Student: One aspartate on the target lies against an arginine, an isoleucine and a lysine of the starting 84-residue minibinder. The target is a colicin D immunity protein domain-containing protein from Bacteroidota.

Target: MVSNNIMLLDKIHLQKYIYLLGLFVSNQIDISSFEDLFLKIRREDNYWLSGLFNNKIGKVLDSLFLDVDEYTPDCLFDPNNKFTINETELKKRASESLNTLKKII

Starting binder: MEESEGAREYRERMESILERLRERLEAKLAIAERKGLPGLSFRAEYLIRMVERLLRMVPYGDVNIDRALSDVKFEAEELRELLR

A model of the two together, with the target as the first chain:
Amino acid sequence: MVSNNIMLLDKIHLQKYIYLLGLFVSNQIDISSFEDLFLKIRREDNYWLSGLFNNKIGKVLDSLFLDVDEYTPDCLFDPNNKFTINETELKKRASESLNTLKKII
Amino acid sequence: MEESEGAREYRERMESILERLRERLEAKLAIAERKGLPGLSFRAEYLIRMVERLLRMVPYGDVNIDRALSDVKFEAEELRELLR
């Protein structure tokens, strides 16, 4: 019973990220809106900030944060840093994250 | 008992994300240096040192670093915005 409550809380707190990822992957919001909303929602998420997500979910969300951080809308902004990614790559990684999260829950 | 599966998974997760975060902070440092922004270069170097400290703490197994990691991510996010 206690472990089911923990898994339930993970699912509840994950819904906003799944919803946002769904909008982005389906082109219902543009990349600028996805970026802004994702980072804003994360900043206000005490569940994530306190490390309460299980490790599999936390790993996906942490990786997604770094994927968003790597995105550069203008490749000339940092032409010598080949670790930046474009919109196509971010959308691919977001889709992979969404699929992974859906399999976990 | 030995290290639990959950503790091992946490340790491996933390090492992976911290290594990748360090790489992202090094990229920000390079941008700040190229733009001639020493205040932002200092912030990036400080955060890199924080990540390196956290990486040294992870193998001890009983240290929860989620809060410190969240603080570094927040600072990295602010740094990214300032470097735009």

Tutor: That is target Asp62, on a mostly helical surface facing the binder's first and third helices. All structures and outcomes here are computed, not measured. Each step makes a replacement in the reference, the best binder so far.

Student: Is p.Arg13Leu favourable or unfavourable for binding?

Tutor: Strongly unfavourable, by prediction. In the first helix, binder Arg13 lies along target Asn55, Gly58 and Lys59, hydrogen-bonding to Asn55 and forming a salt bridge with Asp62. Leucine can make neither bond, which may be why no reliable pose emerges.

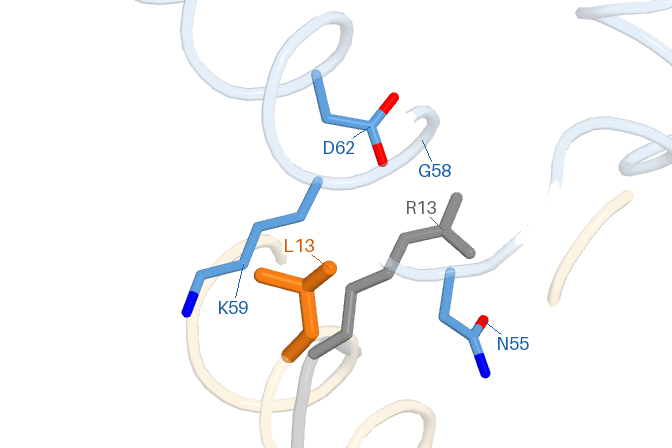
p.Arg13Leu overlaid on the reference pose near target Asn55, Gly58, Lys59 and Asp62, with the old side chain gray, the new orange and target residues blue. Dashes in these pictures mark polar contacts in a single prediction; a bond that most other predictions lack is treated as absent in the text.

Student: With p.Asp66His, does the binder hold on any differently?

Tutor: Yes, its predicted hold is far weaker. Binder Asp66, in the third helix, only rests against target Gly51, and the variant has no dependable placement. That modest contact doesn't explain the loss.

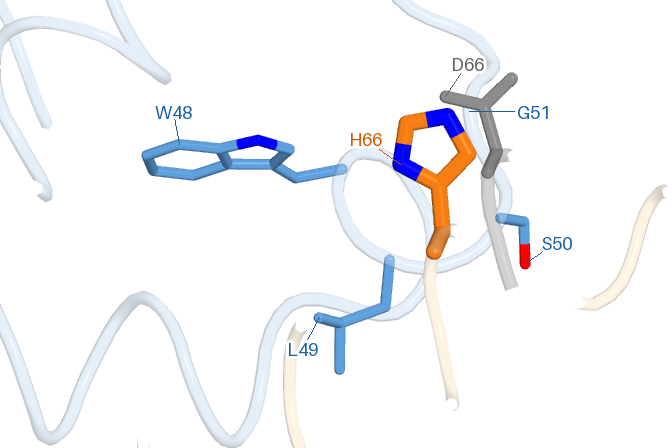
p.Asp66His near target Trp48, Leu49, Ser50 and Gly51.

Student: Should I expect p.Glu77Phe to leave binding intact?

Tutor: Expect a change for the worse. Binder Glu77, also in the third helix, pairs with target Arg42 and Arg43 while touching Leu39 and Phe65. A ring might suit the latter two but forfeits the salt bridges, and the pose becomes uncertain.

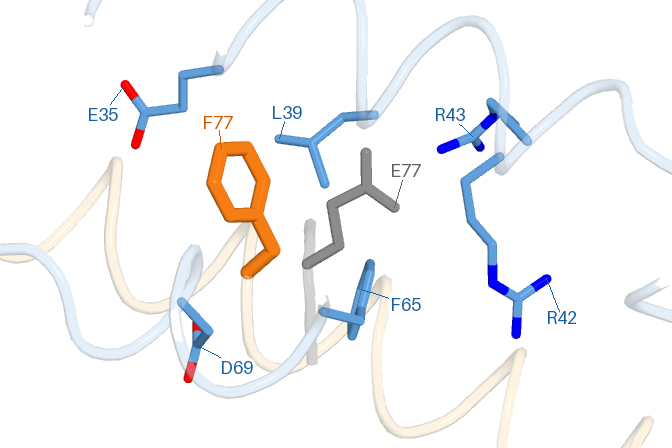
p.Glu77Phe near target Leu39, Arg42, Arg43 and Phe65.

Student: How would you class p.Arg84Gln?

Tutor: As unfavourable in the prediction. The binder's terminal Arg84 forms a salt bridge with target Glu35. Neutral glutamine presumably gives up that attraction, and no convincing complex results.

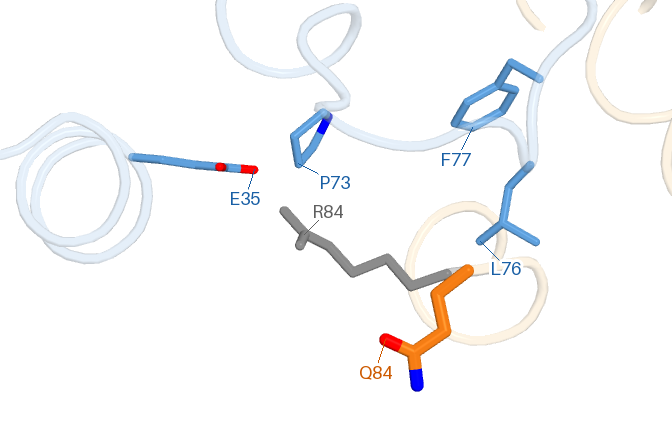
p.Arg84Gln near target Glu35.

Student: Does p.Arg24Ile alter the grip?

Tutor: Yes, the modelled grip loosens. Binder Arg24, in the first helix, lies against target Glu70. A short hydrophobic side chain probably suits this acidic patch poorly, though the variant's position is too uncertain to tell.

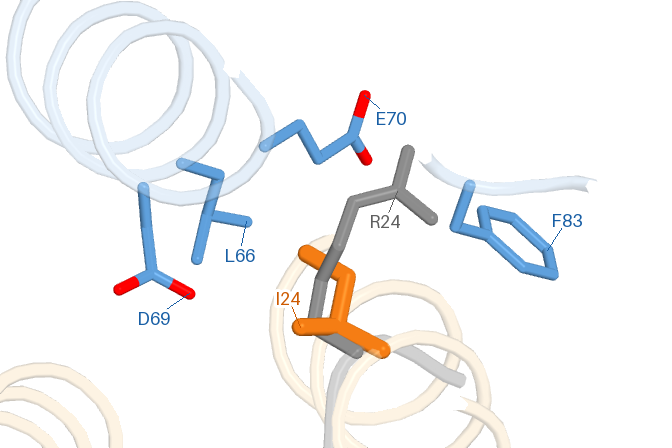
p.Arg24Ile near target Asp69 and Glu70.

Student: Does p.Glu77Asp preserve binding or change it?

Tutor: It changes predicted binding for the worse, leaving no trustworthy pose. Aspartate keeps the charge but is one carbon shorter, so reaching target Arg42 and Arg43 from here may require glutamate's length.

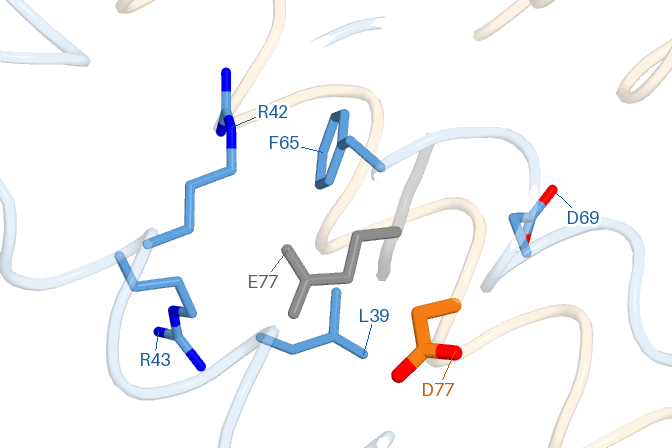
p.Glu77Asp near target Arg42 and Arg43.

Student: Is p.Asp66Leu favourable?

Tutor: It is predicted to be unfavourable, though less so than histidine, again without a settled pose. The contact with target Gly51 doesn't reveal why aspartate is preferred to either.

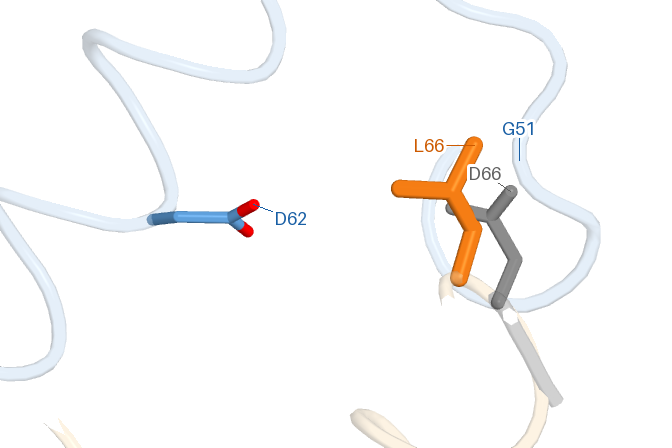
p.Asp66Leu overlaid on the reference pose near target Gly51 and Asp62.

Student: If we swap in p.Ala27Tyr, is the hold different?

Tutor: Yes, it is predicted to hold better. Binder Ala27, in the first helix, only grazes target Asn81, whereas tyrosine lies against Phe83 and Thr84 in that loop, plausibly covering surface alanine cannot reach. Binder Arg67 also gains a hydrogen bond to target Ser50, although Glu77 loses its bridge to Arg42. This variant becomes the reference.

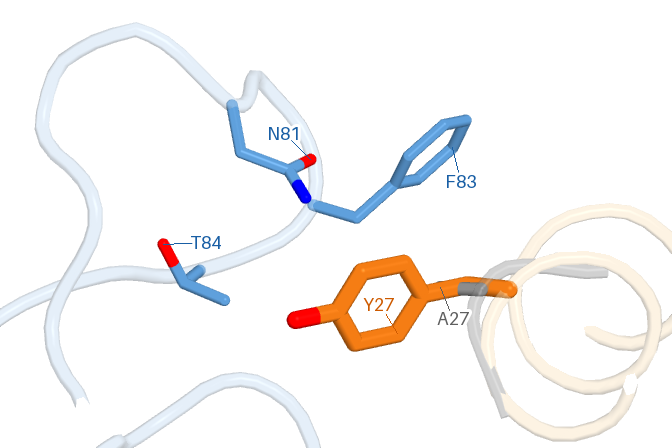
p.Ala27Tyr near target Asn81, Phe83 and Thr84.

Student: Would p.Arg13Trp leave binding as it is?

Tutor: No, predicted binding becomes much worse, with no credible pose. Tryptophan offers a broad surface, but may be too bulky to lie along target Gly58 and Lys59 while bonding to Asp62.

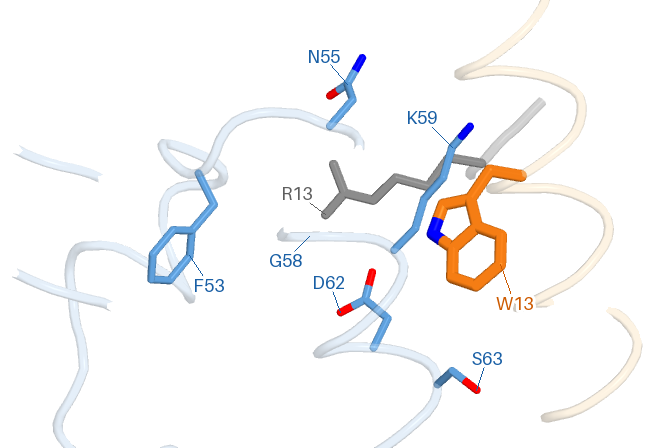
p.Arg13Trp near target Asn55, Gly58, Lys59 and Asp62.

Student: Favourable or unfavourable for p.Lys73Val?

Tutor: Unfavourable, as computed. Binder Lys73, in the third helix, touches target Arg42 and Phe65 and forms a salt bridge with Asp62. Valine keeps only the Phe65 contact. The bridge and extra packing apparently outweigh having two positive charges close together.

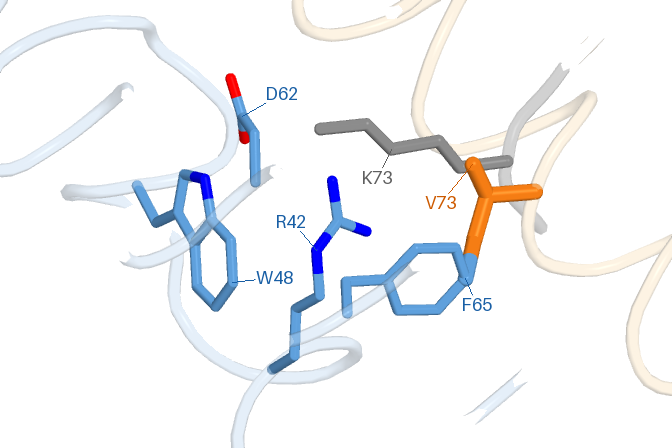
p.Lys73Val near target Arg42, Asp62 and Phe65.

Student: Does the binder hold differently with p.Ile17Asp?

Tutor: Yes, it loses much of its predicted hold and cannot be placed reliably. Binder Ile17, in the first helix, sits against target Asp62 and Leu66. Aspartate would put a charge beside the leucine and probably repel Asp62.

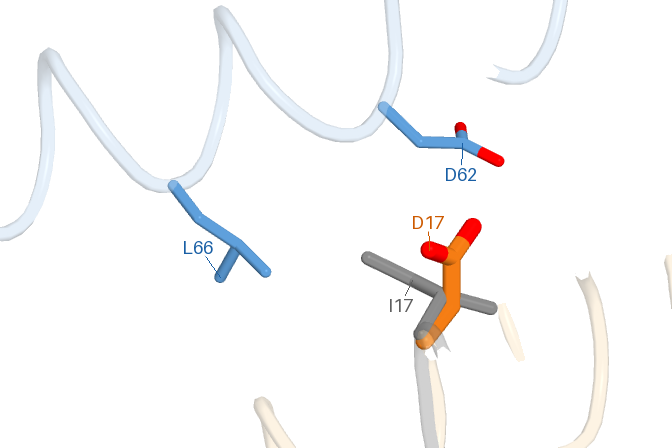
p.Ile17Asp overlaid on the reference pose near target Asp62 and Leu66.

Student: And does p.Ile17Ala keep binding intact?

Tutor: Predicted binding worsens, less severely than with aspartate. The binder adopts a different pose, with Ala17 against target Leu76. Isoleucine's hydrophobic bulk thus seems to help seat the helix on Leu66.

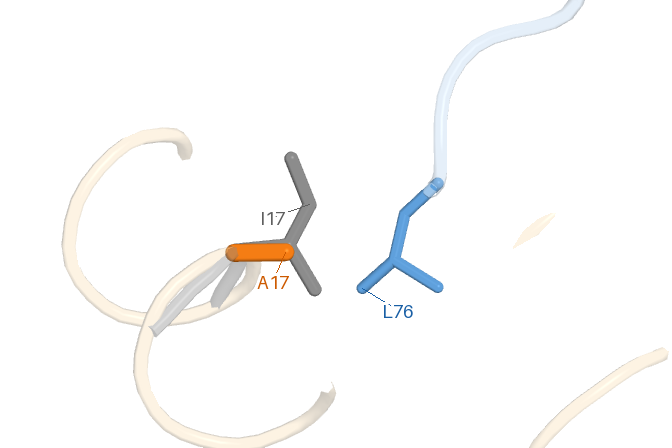
p.Ile17Ala near target Leu76, with the old binder overlaid on the new pose.

Student: Which way does p.Tyr27His go?

Tutor: The prediction is very unfavourable, and the pose is unresolved. Histidine's smaller, more polar ring probably cannot match tyrosine's packing against target Phe83 and Thr84.

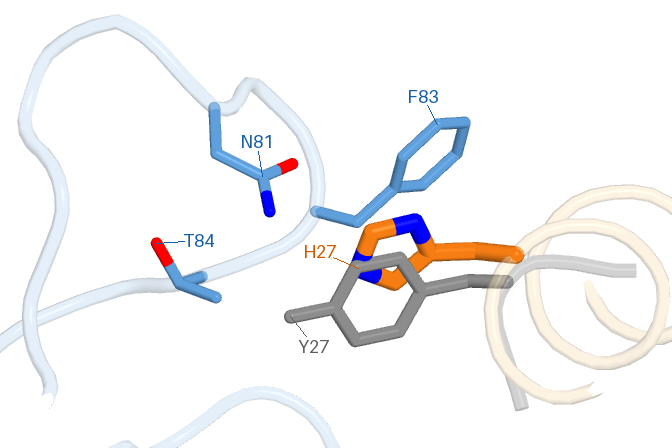
p.Tyr27His near target Asn81, Phe83 and Thr84.

Student: Does p.Arg13Tyr affect the hold?

Tutor: Yes, the modelled hold is far better. Tyrosine keeps the packing along target Asn55, Gly58 and Lys59, and trades arginine's salt bridge and Asn55 bond for hydrogen bonds to Asp62 and the Gly58 backbone. A flat ring tipped with a hydroxyl seems to fit where leucine and tryptophan do not. Binder Glu77 also regains its bridge to target Arg42. This is the new reference, with both tyrosines.

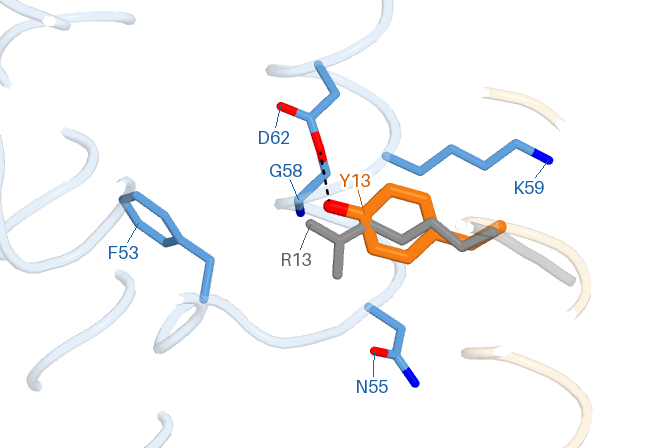
p.Arg13Tyr near target Asn55, Gly58, Lys59 and Asp62.

Student: Should I expect p.Phe74Asp to change binding?

Tutor: Expect a change for the better. Binder Phe74, in the third helix, merely leans on target Arg43. Aspartate keeps that contact and forms salt bridges with Arg42 and Arg43, while binder Glu78 also engages Arg43. A small polar residue appears to suit these arginines better than the ring. The reference takes on this replacement too.

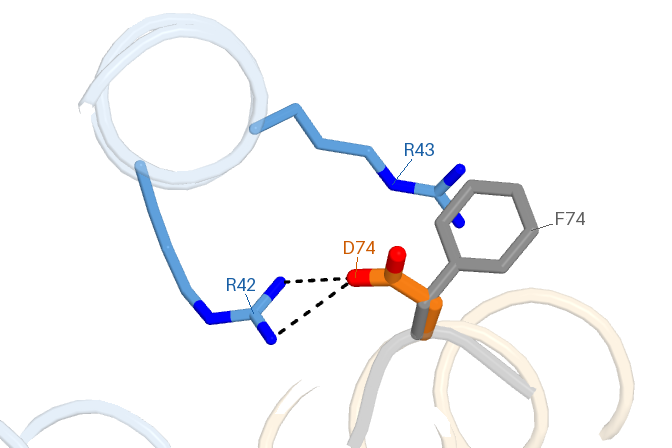
p.Phe74Asp near target Arg42 and Arg43.

Student: Is p.Arg80Tyr favourable or not?

Tutor: It is predicted to be highly unfavourable, with no reliable pose. Late in the third helix, binder Arg80 pairs with target Glu35 and hydrogen-bonds to the backbone of Val68, Asp69 and Tyr71. A lone hydroxyl is unlikely to replace arginine's charge and several donors.

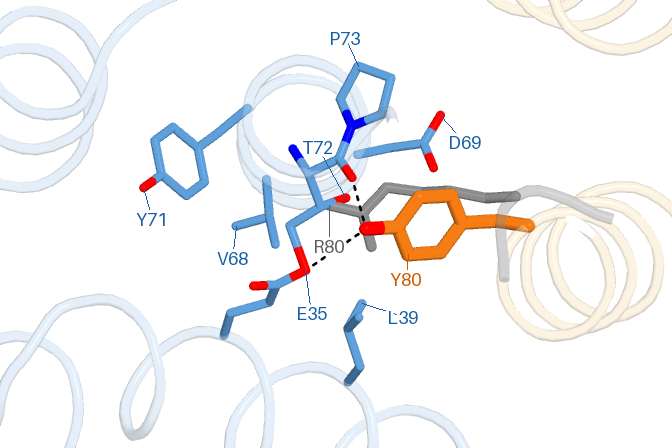
p.Arg80Tyr near target Glu35, Val68, Asp69 and Tyr71.

Student: With p.Asp74Ser, is the grip any different?

Tutor: Not really; it is predicted to be about the same. Serine hydrogen-bonds to target Arg42, while the salt bridges from this position and from binder Glu78 disappear. Charge therefore seems dispensable here, and the earlier gain may reflect small size and polarity. The reference keeps Asp74.

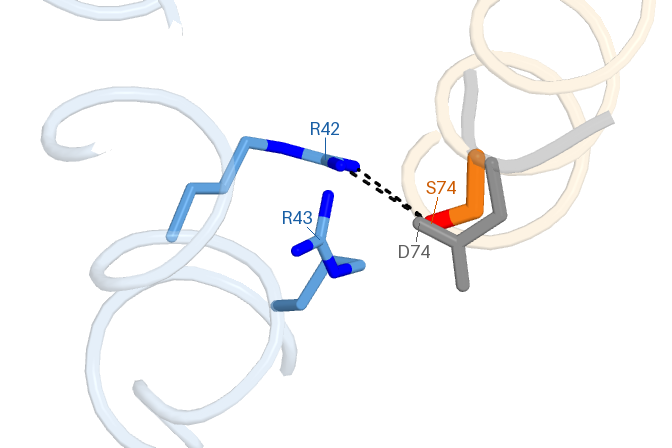
p.Asp74Ser near target Arg42 and Arg43.

Student: Does p.Tyr10Ser leave binding intact?

Tutor: No, computed binding worsens. Binder Tyr10, early in the first helix, rests on target Asn55, which serine hardly reaches. Binder Tyr13 loses its Asn55 contact too, suggesting that the ring at position 10 supports its neighbour.

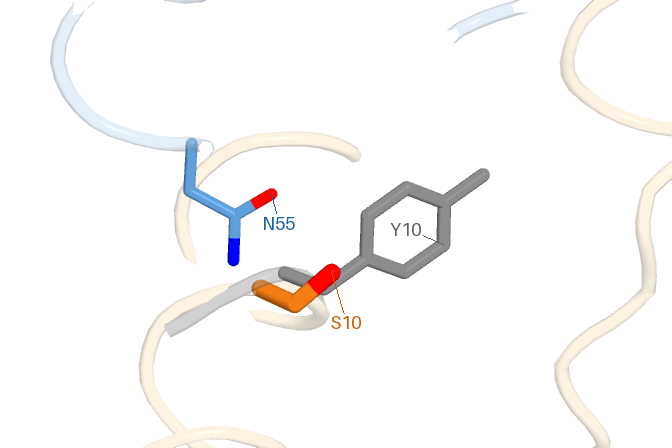
p.Tyr10Ser near target Asn55.

Student: Which design comes out best overall?

Tutor: The one carrying p.Arg13Tyr+p.Ala27Tyr+p.Phe74Asp. It is predicted to bind far better than the start, with a confidently modelled interface.

Final binder: MEESEGAREYREYMESILERLRERLEYKLAIAERKGLPGLSFRAEYLIRMVERLLRMVPYGDVNIDRALSDVKDEAEELRELLR

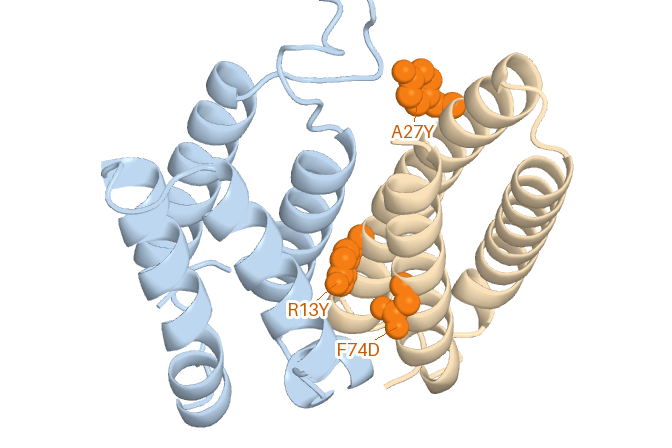
The final complex, with the target pale blue, the binder pale orange and side chains that differ from the start as orange spheres.

Student: So what does this target want from a binder?

Tutor: On the binder's first helix, the predictions favour tyrosines at 10, 13 and 27, meeting target Asn55, the Gly58 to Asp62 stretch and the Phe83 loop respectively. They also favour hydrophobic Ile17 against target Leu66, and Arg24 beside target Asp69 and Glu70.

On the third helix and tail, they favour Lys73 for target Asp62, a small polar residue at 74 and full-length Glu77 for target Arg42 and Arg43, and arginines at 80 and 84 for target Glu35. Binder Asp66 is worth keeping, though the reason is unclear.

They argue against shrinking positions 10, 17 or 27, putting an acid at 17, or removing the charges at 24, 73, 77, 80 and 84. Nor are rings interchangeable: tryptophan at 13 and histidine at 27 both fare far worse than tyrosine in the predictions.